Designing a minibinder against a RusA family endonuclease

A tryptophan on one of the target's helices was the landmark of this site, with a histidine nearby and arginines in the surrounding loops. The target was a RusA family crossover junction endodeoxyribonuclease from Henriciella, possibly a single domain of it. All structures and binding outcomes described here were computed predictions, not measurements.

Target sequence: MRFRTLPIPPSLNSMFPGKARRHKSAEYKAWIEHAGWVLETARIPPVIGPFALHIRLPVKMRGDIDNRAKAILDLLVKHGVTPDDSKTWRVVIERHGSVRDGSCQFALAEIDPNTGAERAEEAA

Starting binder: MLSLKEIINDFLQEALVDFILKSEKSKNYSKETKEFYKATQKMQKAFDEFLKKNGIDPDKLVKLQ

A model of the two together, with the target as the first chain:
């Protein structure tokens, strides 16, 4: 799998504060815009079929790790890197020592729809 | 193996991430980040045009020499 770096998305509470649960916070809107530019610059080939999303978070980050996955997945769908949410067959979230503060890493793996097995990426 | 296009795009993507993370404390970081992104787009376009002008396939895998 080829991991790519993004700025870390804000926590869920920081994305949809109080009364504005249906409105994105200024912090979340900025992340969507900035991380979107990173994603566009990477020029990632789109995934067509079922896929797994692998996420690495900083070791010292606490709290809402699952909320980070939704933001990343929504960003990938928005930019056409992955198909709609129905094709997300697996999400793996882990803390990893290689991830610097303020960032996260993600990788995509295609899934064989007959077995649910992930395709190994070409070793770099 | 990566194509020349992939090598450049990976470099620029990492540079943009680095800029964002170092600039988050700046009062104008969103404006500066947008300008950096526009510069990366200009570099990507210039690189694509350079490859085309010289007849180089942007998707051809690069042998390390």
């Amino acid at each position: 799998m080829r991991f790519r770096t993004l700025p870390i998305p804000p926590s869920l509470n920081s994305m949809f504060p109080g009364k504005a649960r249906r409105h994105k916070s200024a912090e979340y809107k900025a992340w969507i815009e900035h991380a979107g530019w990173v994603l566009e610059t990477a020029r990632i080939p789109p995934v067509i079929g079922p896929f797994a999303l692998h996420i690495r978070l900083p070791v010292k980050m606490r709290g809402d790790i699952d909320n980070r996955a939704k933001a990343i997945l929504d960003l990938l769908v928005k930019h056409g890197v992955t198909p709609d949410d129905s094709k997300t067959w697996r999400v793996v979230i882990e803390r990893h020592g290689s991830v610097r503060d303020g960032s996260c890493q993600f990788a995509l793996a295609e899934i064989d729809p007959n077995t649910g097995a992930e395709r190994a990426e070409e070793a770099a | 193996m990566l194509s020349l296009k992939e090598i450049i795009n990976d470099f620029l993507q990492e540079a943009l991430v680095d800029f964002i993370l170092k600039s988050e404390k700046s009062k104008n970081y969103s404006k500066e980040t947008k300008e950096f992104y526009k510069a990366t787009q200009k570099m990507q376009k210039a690189f694509d045009e350079f490859l085309k002008k010289n007849g180089i396939d942007p998707d051809k895998l690069v042998k390390l020499q």

The 65-residue binder laid two helices against the target. The first ran past target T5, P7 and V38, and the second past target H34, W37 and T41. Each design added swaps to the reference, meaning the best binder so far, and those swaps were carried forward only if the design became the new reference.

1. D18N/Q44M changed an aspartate that formed a salt bridge with target R100 and a glutamine that hydrogen-bonded to target R43 and the T41 backbone. Predicted affinity decreased relative to the reference. Binder N18 still hydrogen-bonded to R100, while M44 only rested against T41 and R43. Losing the charge pair, the glutamine's hydrogen bonds or both probably accounted for the drop.

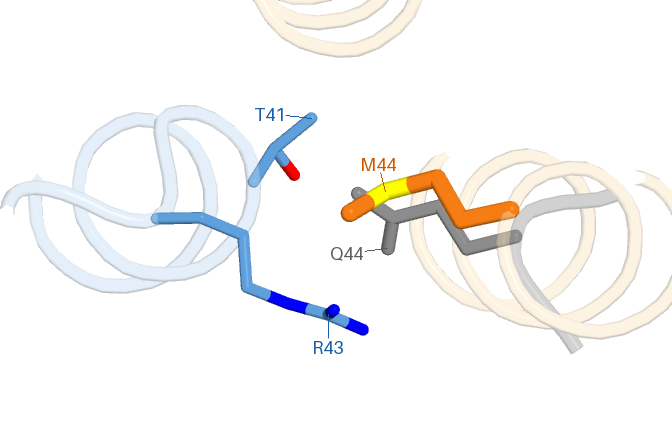
Q44M beside target T41 and R43, with the old side chain gray, the new one orange and target residues blue. Dashes in these pictures mark polar contacts in a single prediction; the text counts only contacts that most of the models share.

2. Q13W/D18E replaced a glutamine that hydrogen-bonded to the target T5 backbone and touched V38, T41 and A42, along with the aspartate facing target R100. The pair was predicted to be detrimental to binding. Binder E18 kept the salt bridge, and W13 kept the backbone bond while reaching target R4, I44 and F106. However, binder N9 and E14 lost contacts, suggesting that the bulky ring disturbed its neighbors.

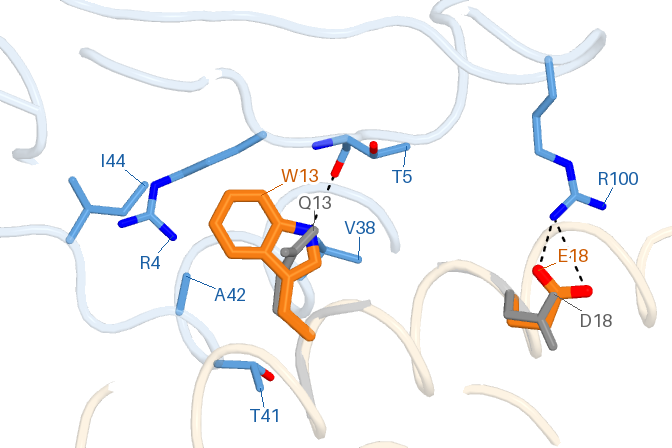
Q13W/D18E among target R4, T5, V38, T41, A42, I44 and R100.

3. Q13A/T33V changed the same glutamine and a threonine lying against target H34 and W37. The result was an improvement in predicted binding, and this design became the reference. Binder A13 touched target T41 and A42 without the backbone bond, V33 kept the threonine's partners, and binder N9 reached A42. A closer fit at 13 or a greasier surface against the rings may have helped, but neither swap was tested alone.

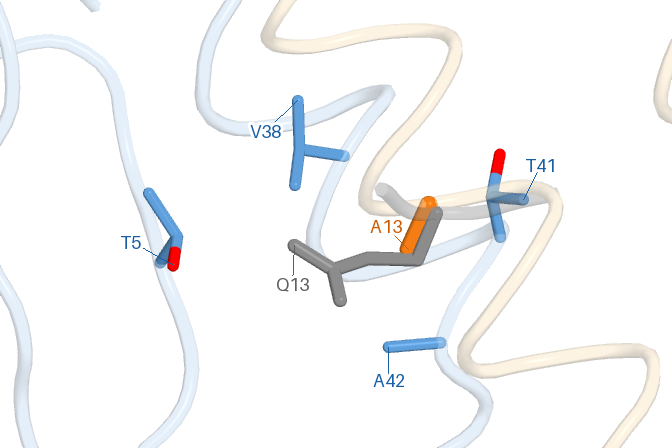
Q13A with target T5, V38, T41 and A42.

4. F11Y/S30T altered a phenylalanine with no lasting target contact and a serine that now only grazed target H34. Judged against the reference, the modelled hold was neither firmer nor looser. Binder Y11 stayed out of the interface, and T30 hydrogen-bonded to H34. Such a bond can be worth little, because both partners must give up bonds to water.

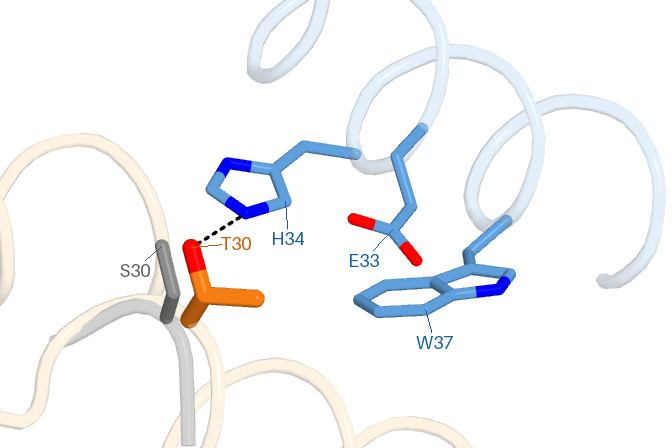
S30T near target E33, H34 and W37.

5. L2A/L16K replaced two leucines, the first against target R2 and the second against target W37 and V38. The prediction was a large loss in affinity. The binder could no longer be placed reliably, so its contacts were unknown. Forcing a charged lysine onto a hydrophobic patch was a plausible cause, though L2A may have contributed.

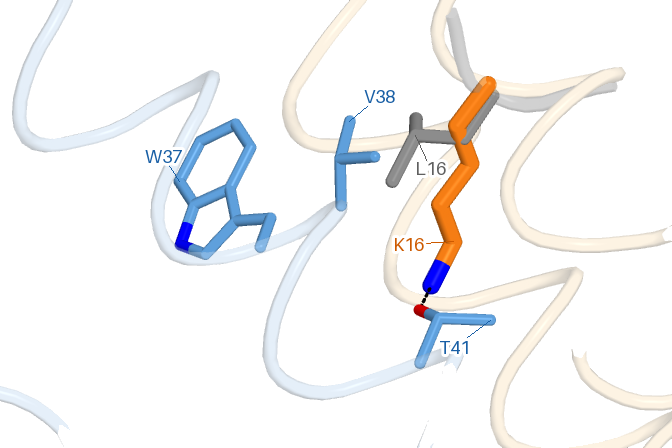
L16K with target W37, V38 and T41.

6. E14S/K34Q changed a glutamate hydrogen-bonded to target T5 and a lysine lying along target W37. Predicted engagement with the target remained steady. Binder S14 made no lasting contact, while Q34 still leaned on W37. The bond to T5 therefore seemed dispensable, as did the lysine's charge.

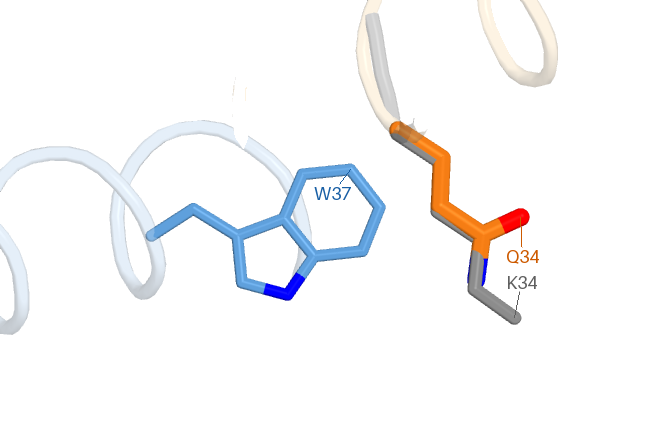
K34Q beside target W37.

7. D18S/S30T swapped the aspartate paired with target R100 and the serine beside target H34. Computed affinity matched the reference. Binder S18 hydrogen-bonded to R100, and T30 to H34. Either the salt bridge mattered little or the new bonds made up for it, which hinted that Q44M had been the costlier swap in design 1.

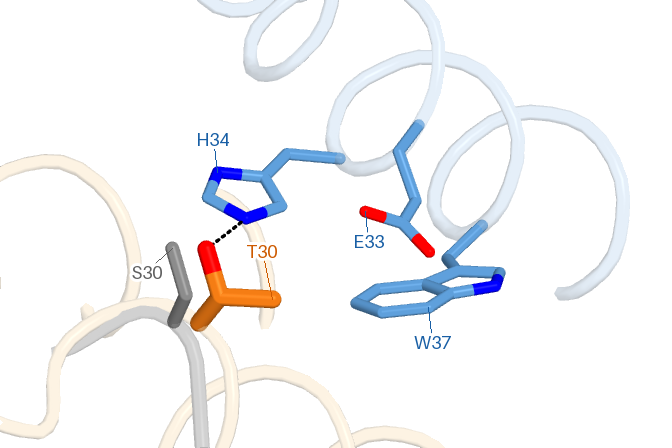
S30T alongside target E33, H34 and W37.

8. K34Y/Y37L changed two binder residues that touched target W37, with the tyrosine also meeting target E40. These swaps were predicted to harm binding. Both new side chains touched W37, but binder L37 did not reach E40, and binder E6, N9 and T40 lost contacts elsewhere. An aromatic ring at 34 apparently could not stand in for the one at 37.

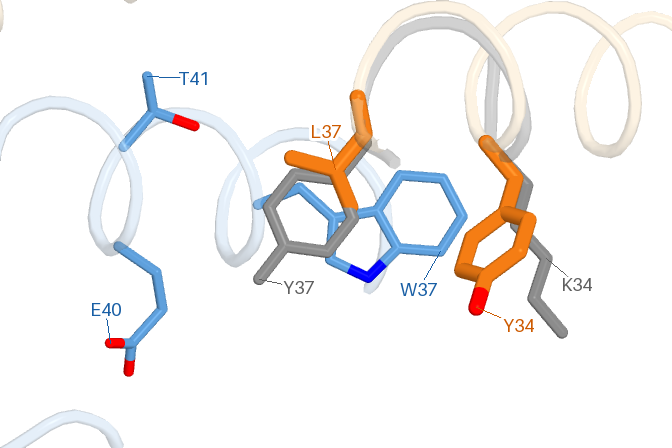
K34Y/Y37L with target W37, E40 and T41.

9. I20F/K34V replaced an isoleucine nestled against target P7 and H34, and the lysine on target W37. A decline in predicted binding followed. Binder F20 kept H34 but traded P7 for target W37 and V38, while V34 scarcely reached W37. Binder Y37 also lost target E40. The larger ring may have crowded the interface, and the shorter valine may have left the tryptophan less covered.

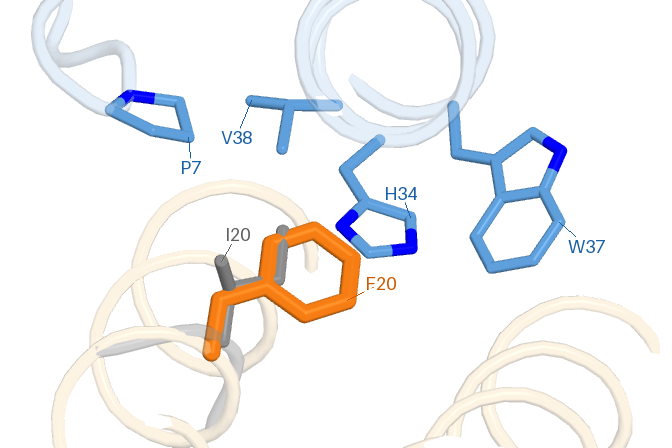
I20F among target P7, H34, W37 and V38.

10. I20F/Q44V changed that isoleucine again, together with the glutamine bonded to target T41 and R43. The modelled hold was far looser than the reference's. Binder F20 made the same contacts as before, V44 only brushed R43, and binder L16 came off target W37. Since this fared worse than design 9, losing the glutamine's hydrogen bonds probably added to any cost of the ring.

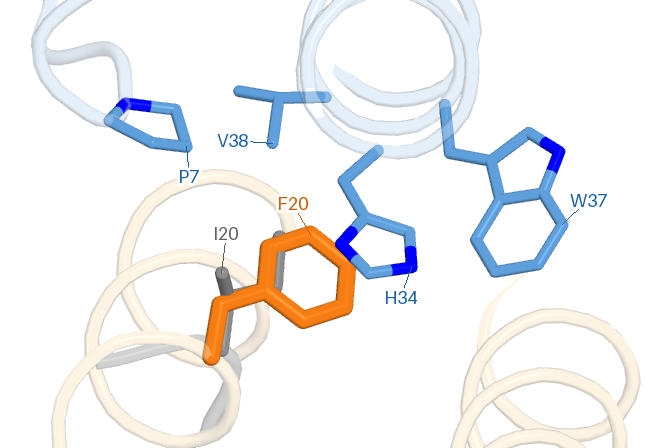
I20F with target P7, H34, W37 and V38.

11. K22H/Y29F altered a lysine that skimmed target R100 and a tyrosine resting on target H34. The prediction suggested no real difference in affinity. Binder H22 had no stable target contact, and F29 stayed on H34. The tyrosine's hydroxyl thus appeared unnecessary while a ring remained.

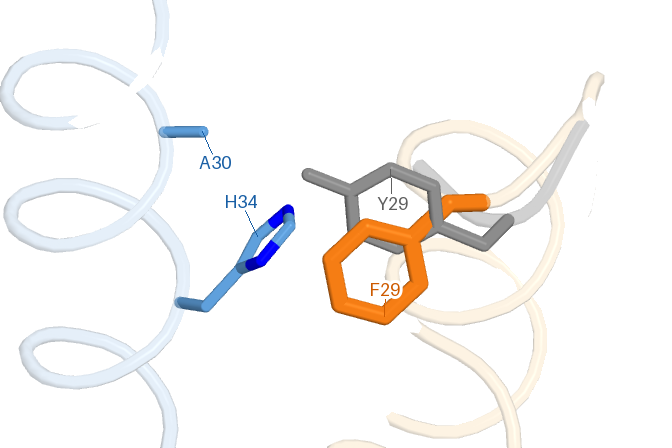
Y29F near target A30 and H34.

12. D10A/I20E replaced an aspartate salt-bridged to target R2 and R4, and the isoleucine on target P7 and H34. Predicted engagement faded. Binder A10 hardly reached R2, and binder E6 lost its own bridge to that arginine. E20 kept the isoleucine's partners but brought a charge into largely nonpolar surroundings. Either change could have explained the loss.

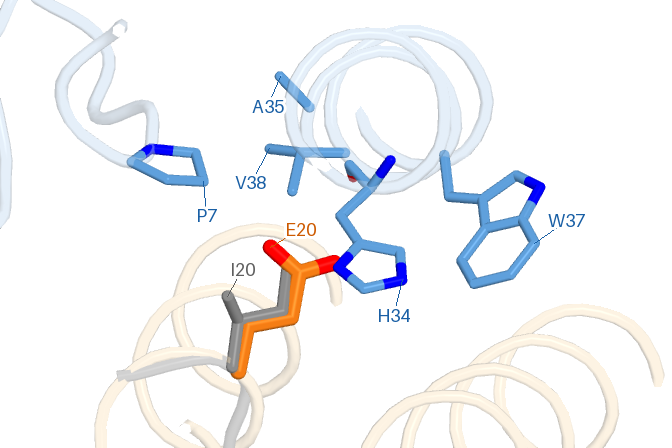
I20E among target P7, H34, A35, W37 and V38.

13. M1F/A13D changed the methionine touching target A124 and the alanine against target T41 and A42. Computed affinity fell below the reference. Binder F1 made no lasting contact, D13 pressed against target V38, T41 and A42, and binder N9, E14 and V17 lost contacts. The cost of stripping water from a carboxylate in this snug spot was a likely reason, although the swaps were not separated.

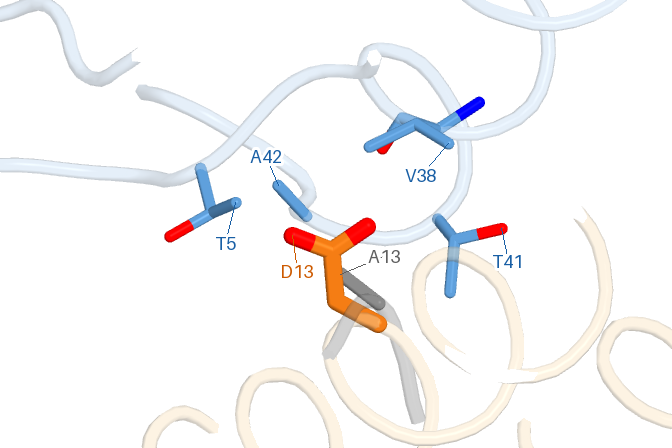
A13D with target T5, V38, T41 and A42.

14. K5E/Q44L swapped a lysine close to the like-charged target R43, and the glutamine bonded to target T41 and R43. The combination was predicted to be detrimental to binding. Binder E5 gained a salt bridge with R43, but L44 made only glancing contact. The new charge pair apparently could not repay the lost hydrogen bonds, in keeping with the other nonpolar swaps at 44.

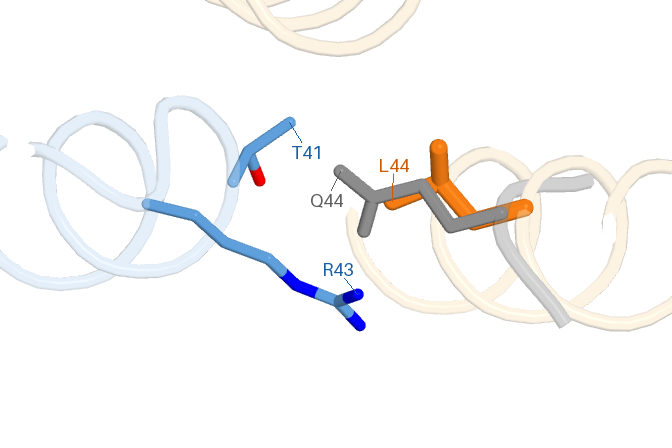
Q44L beside target T41 and R43.

15. L2F/V17P replaced the leucine on target R2 and a valine seated against target T5, L6 and V38. Predicted binding declined steeply, and no dependable arrangement of the complex emerged. Proline lacks the backbone hydrogen that a helix needs, so it probably distorted the binder's first helix within the interface. An effect of L2F could not be excluded.

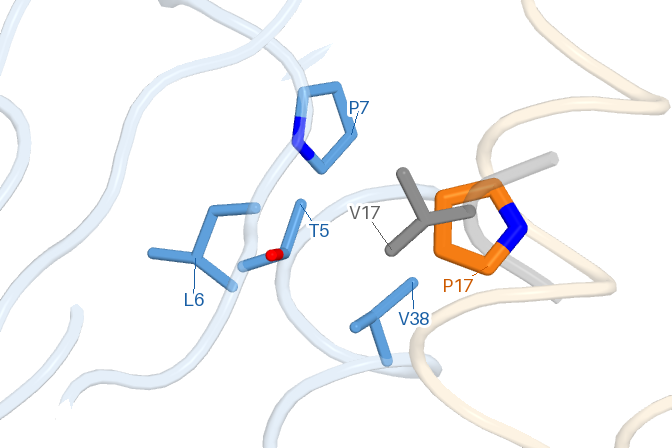
V17P with target T5, L6, P7 and V38.

16. L2N/D48E changed the leucine on target R2 and an aspartate salt-bridged to target R43. The modelled hold was about as firm as the reference's. Binder N2 hydrogen-bonded to R2, and E48 preserved the bridge. Leucine seemed inessential at 2, which pointed toward L16K and V17P as the main trouble in designs 5 and 15.

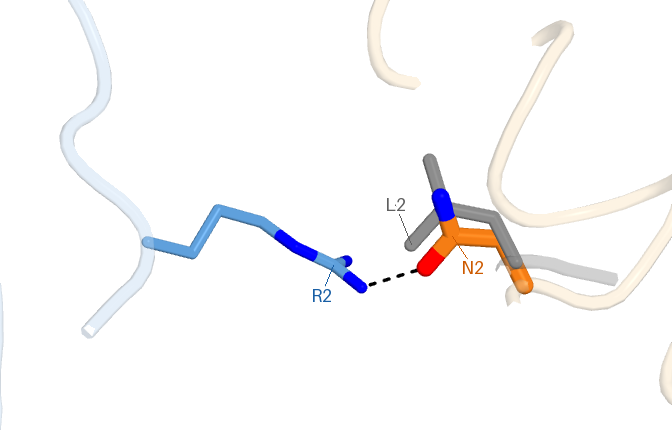
L2N beside target R2.

17. Y29W/S30T altered the tyrosine resting on target H34 and the serine that grazed it. The prediction was a gain in affinity, and this design became the reference. Binder W29 lay on H34, T30 hydrogen-bonded to H34 and touched target W37, and binder L61 met target A124. S30T had brought no net gain in designs 4 and 7, so the larger ring, alone or together with the threonine, probably made the difference.

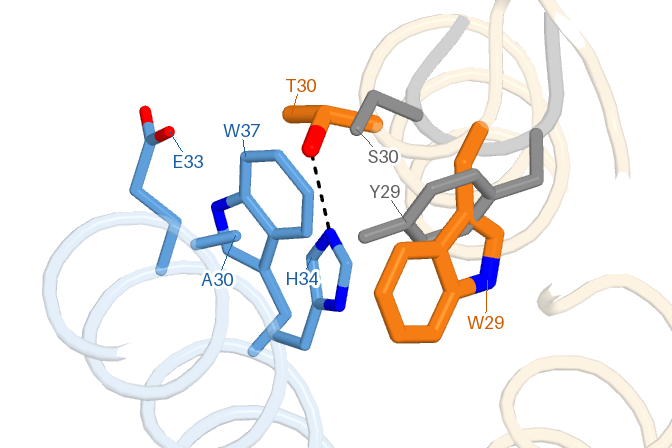
Y29W/S30T with target A30, E33, H34 and W37.

The best binder overall was design 17, carrying Q13A/Y29W/S30T/T33V. It was predicted to bind far better than the starting binder, and its interface was modelled with confidence.

Final binder: MLSLKEIINDFLAEALVDFILKSEKSKNWTKEVKEFYKATQKMQKAFDEFLKKNGIDPDKLVKLQ

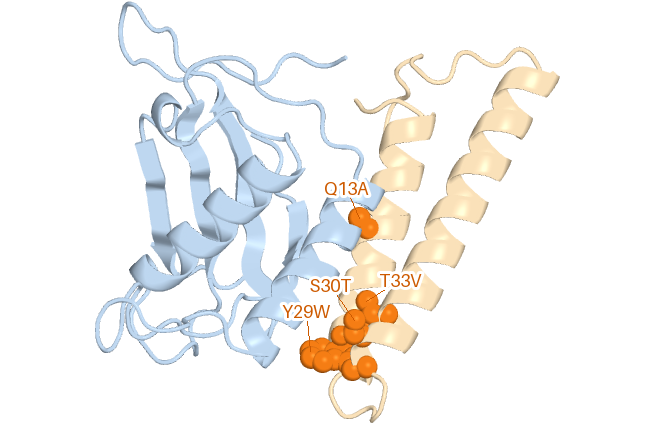
The whole final complex, with the target pale blue, the binder pale orange and the side chains of Q13A/Y29W/S30T/T33V as orange spheres.

The predictions favored a binder that covered target H34, W37 and V38 and the neighboring strand with well-fitted, mostly nonpolar side chains. On the binder's first helix, that meant a small alanine at 13 and aliphatic residues at 16, 17 and 20. On the second, it meant tryptophan at 29 with threonine at 30, valine at 33 and tyrosine at 37. Around this core, they favored a hydrogen-bonding glutamine at 44 for target T41 and R43, and possibly an acid at 10 for target R2 and R4. Binder positions 2, 11, 14, 18, 22, 34 and 48 each tolerated at least one alternative.

Because swaps came in pairs, the warnings about single positions remained inferences. The predictions disfavored charge at binder 13, 16 or 20, large rings at 13 or 20, proline at 17, leucine at 37 and nonpolar residues at 44.